# Designing a minibinder against 4-hydroxy-4-methyl-2-oxoglutarate aldolase

The target is 4-hydroxy-4-methyl-2-oxoglutarate aldolase from Noviherbaspirillum.

Target sequence: MNQASTSDLHDACMNNPECQLQVARPGLKSFGAKPVYNGEITTVAASNGAPLRLRDQLSEPGQQRVLVVEGGGHAAEWALLGDKLSQLALDNGWSGVVLNGYVRDVATLRNIPLGIHALGSISSRPRWPAHIQAMHDIALAFQGVRFLPGQWLYADEDGIVVVARRITV

Starting binder: SLEEIAERLKALAESGEGEEEFVEVLALFFRRNPSDLGGTKKHYRKLYAAYQADPTPERIAELRVLARVAVRVYFADNGLEYRDQ

Folding the sequences together gives this model.
């Protein structure tokens, strides 16, 4: 089923408080081969030193969800998502990943039909994965959006919008 | 003020320096903040207890991640701009 554009979703929701519409500020860029995607939000916070923690989440059945990741923002030192984790996400049925941080393997990512948004790219990854616990199931905040598990995220070439629940148009 | 505490916490969490001051400011931030900050206060209690029991680099790294999440949520909840620098 083709998704309504984020601009049309904005216009449909802008005067309806029940939508609880949020519009992401500019600054997240599309990297995957699927720039148009949507799904139920689940959240994780991971550090720059623990890219394997995203593996734990992305190894679960995706059920067409979007994983929203706090990865350190512009201050992040390392890429947290590359070609192998992105392929894992696609294989497990994730709709997309929205990362407050950086990706790498950009040329390969453009051939993976997963929704991917991030601040940009950087060549490096952590030298050794630290064994630290990721935090799940919490609110995240970036780009002017408060991301809560259970909300619905819609992305396209114009940007990202978040609403309280799936909109069937 | 709580805003000043949040700004100091942000700087300490981002720099990775001043572990003793970081832990003190983090504790002060959560003590002064009445909100659960989207679930981060609950996570803080667990992670801080683990840090007190065994203050390894892994435990402090977990607290730094928590601090970044909590400050971003605090800024969003109060209409403040979070700047990454």
């Amino acid at each position: 089923m083709n998704q309504a554009s984020t601009s049309d979703l904005h216009d449909a929701c802008m005067n309806n408080p029940e939508c609880q519409l949020q519009v992401a500020r500019p600054g997240l860029k599309s990297f995957g081969a699927k720039p148009v995607y949507n799904g139920e939000i689940t959240t994780v916070a991971a550090s720059n030193g623990a890219p394997l923690r995203l593996r734990d989440q992305l190894s679960e059945p995706g059920q067409q969800r979007v994983l929203v990741v706090e990865g350190g923002g512009h201050a992040a030192e390392w890429a947290l998502l590359g070609d192998k984790l992105s392929q894992l996400a696609l294989d497990n049925g994730w709709s997309g990943v929205v990362l407050n941080g950086y990706v790498r393997d950009v040329a390969t990512l453009r051939n993976i039909p997963l929704g991917i948004h991030a601040l940009g790219s950087i060549s490096s990854r952590p030298r050794w994965p630290a064994h630290i616990q990721a935090m799940h199931d919490i609110a995240l905040a970036f780009q002017g959006v408060r991301f809560l598990p259970g909300q619905w995220l819609y992305a396209d070439e114009d940007g990202i919008v978040v609403v309280a629940r799936r909109i069937t148009v | 003020s709580l805003e000043e505490i949040a700004e100091r916490l942000k700087a300490l969490a981002e720099s990775g320096e001043g572990e003793e001051e970081f832990v003190e400011v983090l504790a002060l931030f959560f003590r002064r903040n009445p909100s659960d900050l989207g679930g981060t206060k609950k996570h803080y209690r667990k992670l801080y207890a683990a840090y007190q029991a065994d203050p390894t680099p892994e435990r402090i790294a977990e607290l730094r991640v928590l601090a970044r999440v909590a400050v971003r949520v605090y800024f969003a909840d109060n209409g403040l701009e979070y700047r990454d620098q």

All structures and binding outcomes here are computed predictions, not laboratory measurements.

## The binder's loops and helices

Problem: Binder loop residue E17 has no lasting contact with the target. What does reversing its charge with E17K do?

Solution: The modelled interaction stays about the same, and the starting binder remains the current lead. Binder L47 picks up target M135, but K17 also stays clear of the target, which probably explains the indifference.

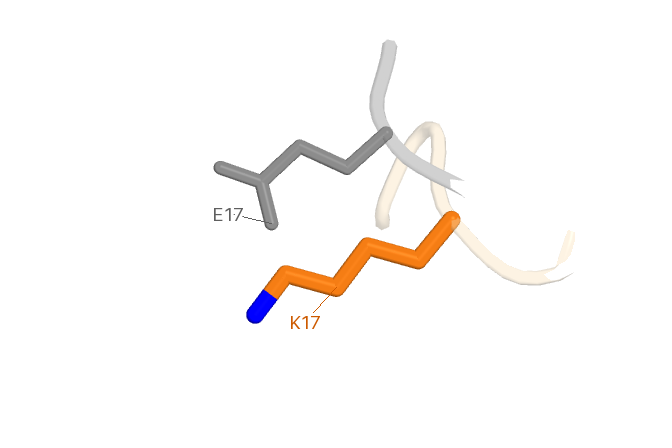
E17K, with no target residue near enough to draw; close-ups show the old side chain gray, the new one orange and target residues blue. Dashes in these pictures mark polar contacts in a single prediction; the text follows the consensus of the predictions, so the two can differ.

Problem: Binder G39 grazes target I138, H43 rests on target M135 and I138, E62 meets target I132 and Q133, and D84 lies against target G73 and hydrogen-bonds to H74. How does a variant with G39P, H43M, E62Q and D84F fare?

Solution: Its modelled interaction is weaker. M43 keeps the old packing, but F84 lets go of the target, Q62 leaves target I132, and binder G38 loses its backbone hydrogen bond to target A139. The lost bonds may matter, though no single mutation can be blamed.

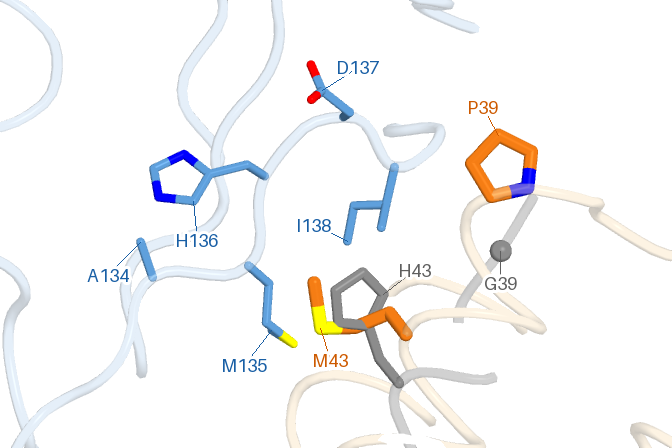
H43M and G39P beside target residues A134 to I138.

Problem: Binder L66, on helix 4, sits against target M135. Fainter contacts join binder L37 to target R146, E58 to target H131 and I132, and V69 to a target patch including E70, M135 and L140. What follows from L37V, E58R, L66F and V69L?

Solution: The modelled interaction weakens. V37 reaches target L148, F66 adds target I138 and L69 leans on target E70, but hydrogen bonds to the target backbone at A139 and H74 disappear. Perhaps the added bulk on helix 4 shifts the binder.

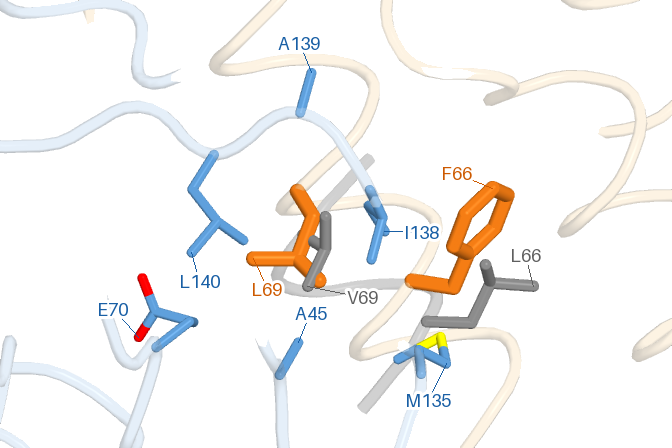
V69L and L66F with target E70, M135, I138 and L140.

Problem: On helix 3, binder T40 brushes target I138 and L47 brushes target M135. On helix 4, E62 meets target I132 and Q133, and V73 covers target A139 and L140. What about T40Y, L47V, E62L and V73Y?

Solution: Together they weaken the modelled interaction. Y40 packs broadly and bonds to the backbone of target A139, yet Y73 loses target L140, and binder D84 loses its hydrogen bonds to target H74. The losses seem to outweigh the gains.

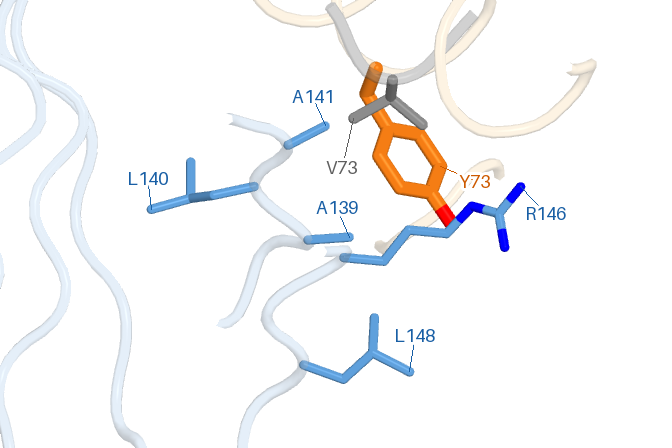
V73Y among target A139, L140, A141 and R146.

## Around target M135

Problem: Binder L66 lies against target M135. What happens when L66V alone shortens it?

Solution: The modelled interaction gets stronger, and this variant becomes the current lead. V66 still meets target M135, while binder V69 replaces V65 against that methionine and binder D84 loses its bond to the backbone of target H74. A smaller hydrophobic side chain may let helix 4 settle more comfortably.

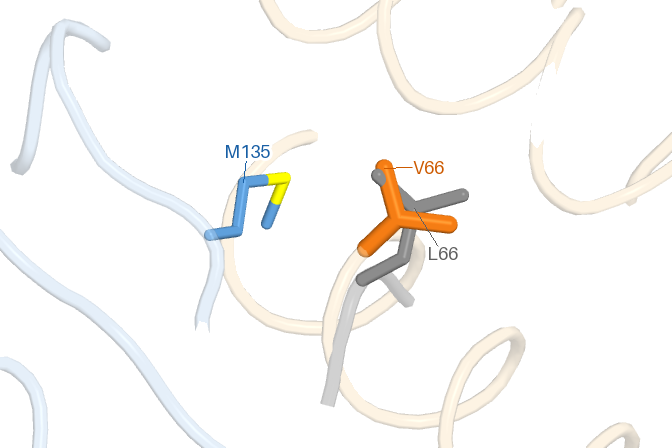
L66V next to target M135.

Problem: In the current lead, binder A61 skims target S47, E62 skims target H131 and Q133, and A76 skims target A141. Binder D77 forms a salt bridge with target R146. What do A61L, E62D, A76S and D77N bring?

Solution: The result is a weaker modelled interaction. L61 gains target I132 and D62 bonds to the backbone of target Q133, but N77 offers R146 only a neutral hydrogen bond, and binder V69 and V73 leave target L140. Either loss could contribute.

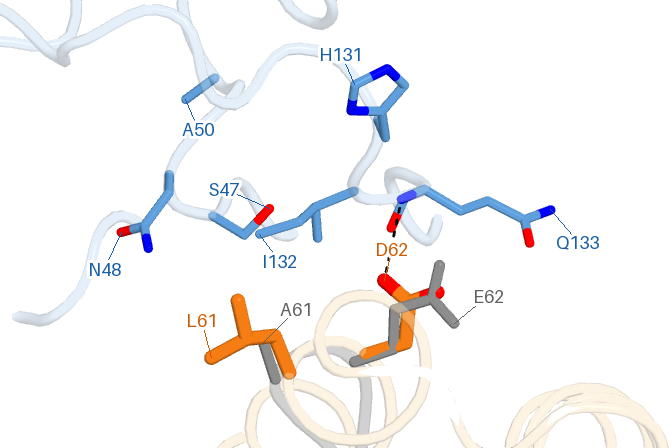
E62D and A61L near target S47, H131, I132 and Q133.

Problem: Binder H43 touches target M135 and I138 and hydrogen-bonds to the backbone of target H136. How does H43M do by itself?

Solution: The modelled interaction is essentially unchanged, so the current lead stands. M43 keeps the packing without the hydrogen bond, and binder L47 and V65 replace V69 against target M135. Hydrophobic contact plausibly offsets the missing bond.

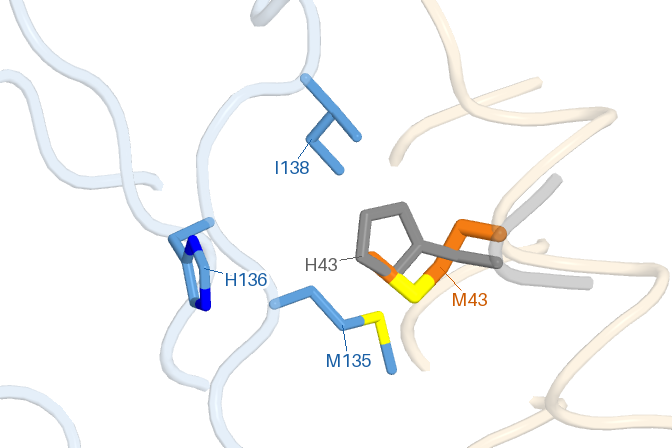
H43M with target M135, H136 and I138.

Problem: Binder V65 nestles against target A45, A46 and S47. What is the effect of V65Y?

Solution: The modelled interaction becomes far weaker. Y65 bonds to the backbone of target E70 but loses S47, while binder V69 leaves target L140 and binder R72 leaves target A141. The ring is probably too large for this spot.

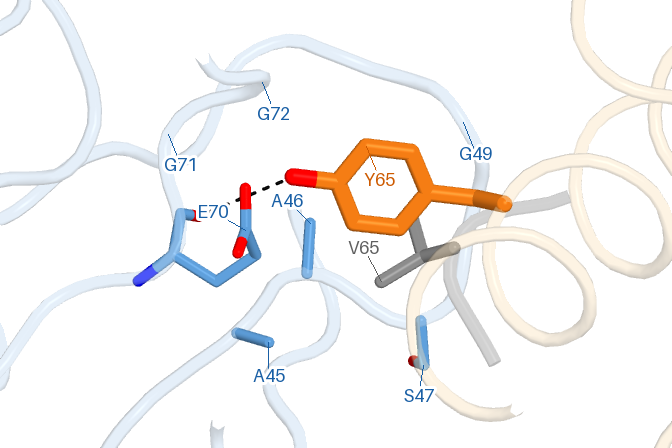
V65Y among target A45, A46, S47 and E70.

Problem: Binder E62 only grazes target H131 and Q133. What does E62D do alone?

Solution: It weakens the modelled interaction. D62 packs against target Q133 and bonds to its backbone, and binder D84 regains the backbone of target H74. These added contacts do not explain the result.

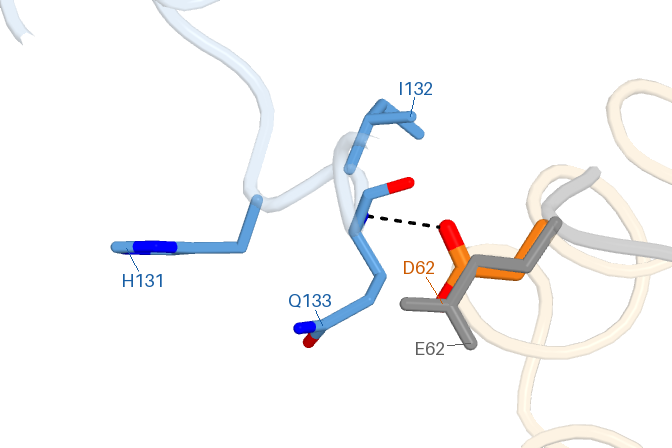
E62D beside target H131, I132 and Q133.

Problem: Binder G39, in the loop before helix 3, lightly touches target I138. How is G39D received?

Solution: The modelled interaction gets weaker. D39 makes a backbone hydrogen bond with target D137, but also brings their negative charges close together. Repulsion is a likely cause, and losing glycine's flexibility may add to it.

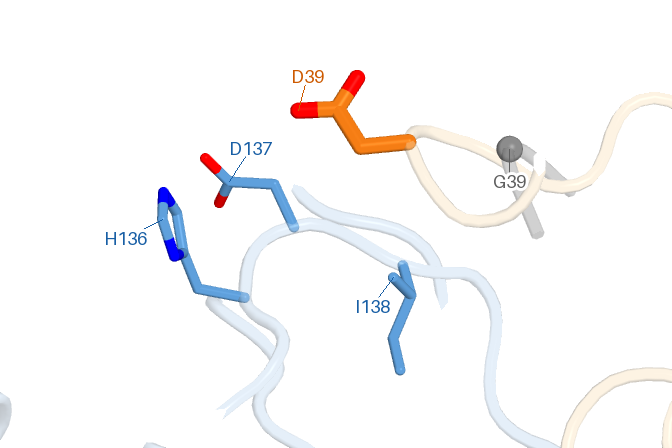
G39D beside target H136, D137 and I138.

Problem: Binder L28, on helix 2, makes no stable target contact, whereas H43 engages target M135, H136 and I138. Binder E62 brushes target H131 and Q133, and R68 brushes target A46 and N48. What comes of L28A, H43M, E62S and R68I?

Solution: The modelled interaction strengthens, and all four mutations enter the current lead. M43 covers target M135 and I138, and S62 grazes target I132 and M135, while A28 and I68 stay off the target. Binder L47 and V65 replace V69 at M135, and binder D84 recovers the backbone of target H74. Since H43M alone is neutral, the gain presumably needs one or more of the others.

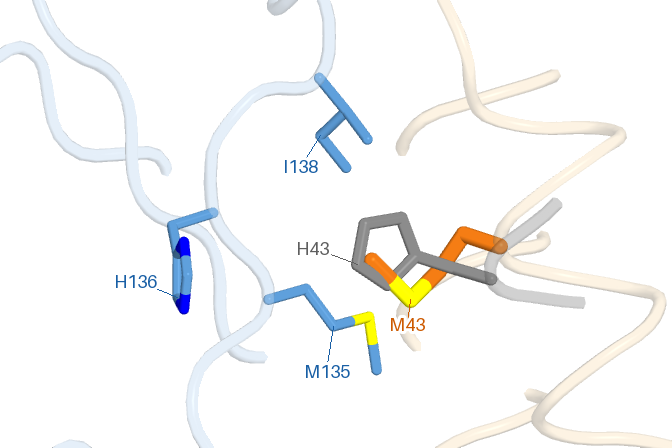
H43M in the combined variant, with target M135, H136 and I138.

## Around target A141 and R146

Problem: Binder D77 pairs its charge with target R146. What if D77F puts an aromatic ring there?

Solution: A much weaker modelled interaction results. Binder F77 and A76 both pack against target R146, but the salt bridge is gone. Packing apparently cannot substitute for the opposite charge.

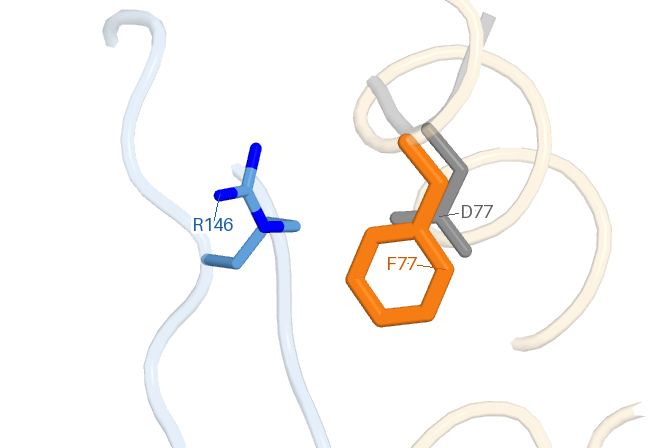
D77F facing target R146.

Problem: Binder L37 skims target R146, and D77 forms the salt bridge with it. Binder M43 covers target M135 and I138, and D84 bonds to target H74. How do L37M, M43E, D77E and D84N turn out?

Solution: The modelled interaction weakens sharply. E77 touches R146 without a salt bridge, E43 and N84 hardly reach their former partners, and binder T40 leaves target I138. A charge beside a hydrophobic patch and the lost polar bonds are both plausible causes, which this variant cannot separate.

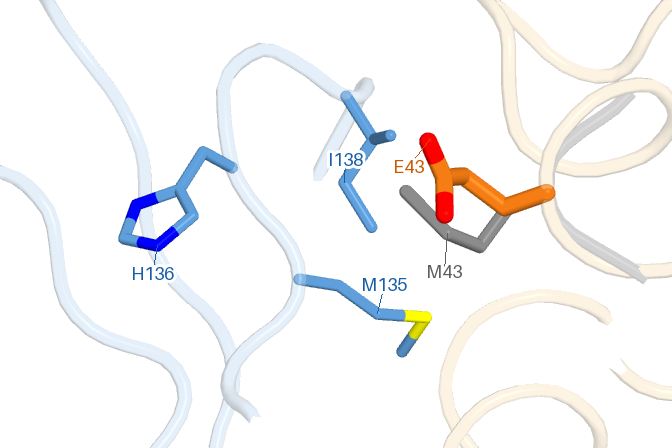
M43E near target M135, H136 and I138.

Problem: Binder A76, on helix 4, just reaches target A141. What does A76N change?

Solution: The modelled interaction grows stronger, and N76 joins the current lead. It packs against target A141, with no other contacts changing. The longer, neutral side chain probably fills a small gap.

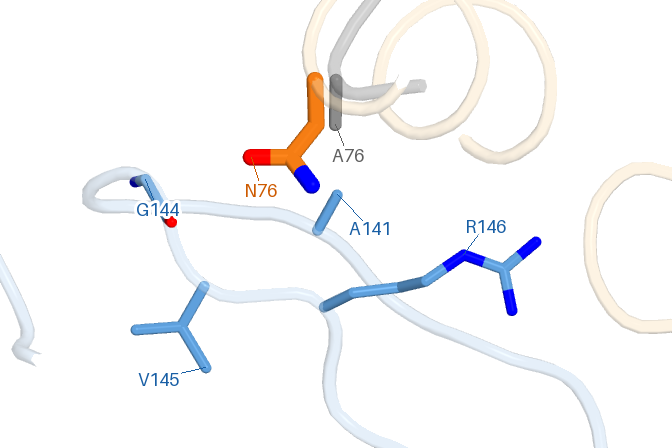
A76N with target A141, G144, V145 and R146.

Problem: Binder N76 now rests on target A141. How does the larger N76W compare?

Solution: The modelled interaction holds about level, and N76 stays. W76 spreads over target A141, G144, V145 and R146 and bonds to the G144 backbone. There seems to be room for it, but the contacts do not explain why it brings no predicted gain.

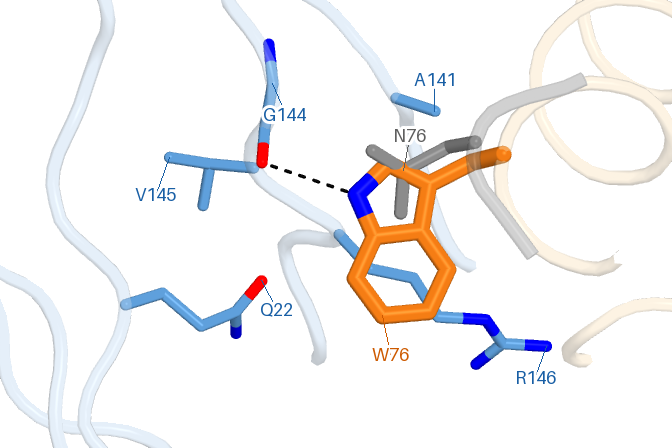
N76W with target Q22, A141, G144, V145 and R146.

Problem: Binder N76 packs against target A141, and aspartate has nearly the same shape. What does N76D do?

Solution: It makes the modelled interaction far weaker. D76 keeps A141 and forms a salt bridge with target R146, but binder T40 and M43 lose target I138, and binder V73 loses target L140. An extra negative charge beside binder D77 may draw the binder toward R146 at the expense of hydrophobic packing.

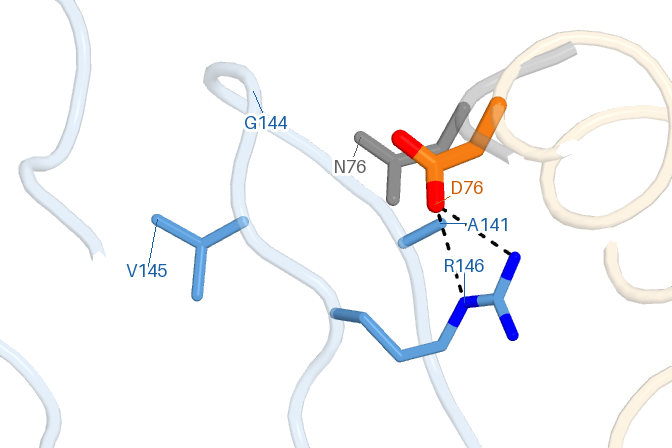
N76D with target A141, G144, V145 and R146.

## The interface as a whole

The best design carries L28A, H43M, E62S, L66V, R68I and A76N. Its modelled interaction is far stronger than the starting binder's, and its interface is predicted with confidence.

Final binder: SLEEIAERLKALAESGEGEEEFVEVLAAFFRRNPSDLGGTKKMYRKLYAAYQADPTPERIASLRVVAIVAVRVYFNDNGLEYRDQ

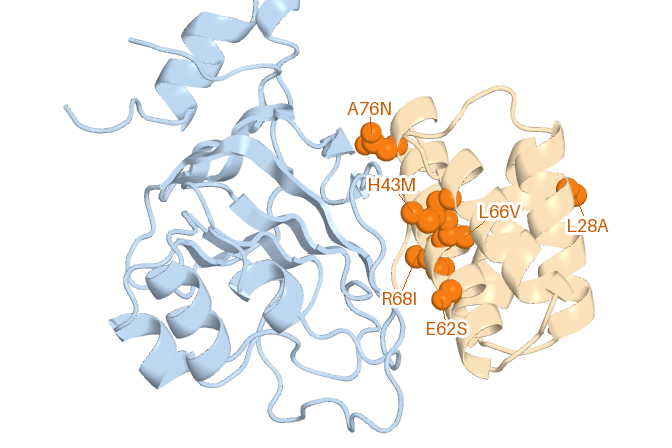
The final complex, with the target pale blue, the binder pale orange and the mutated side chains as orange spheres.

The predictions favor hydrophobic cover for target M135, I138 and L140, supplied by binder T40, M43, L47 and the compact valines at 65, 66, 69 and 73. Valine does better than leucine at 66 and far better than tyrosine at 65, while histidine serves about as well as methionine at 43.

Around this core, they favor aspartate at binder position 77 for target R146, and a neutral residue larger than alanine at 76 for target A141. The best design also keeps binder R72 paired with target E70, binder D84 bonded to target H74, and binder G38 bonded to the backbone of target A139, though none of these is tested alone.

The predictions argue against aspartate at binder positions 39, 62 and 76, a bulky ring at 65, and giving up the salt bridge at 77. A new hydrogen bond or salt bridge does not ensure a predicted gain, especially when existing packing is lost with it.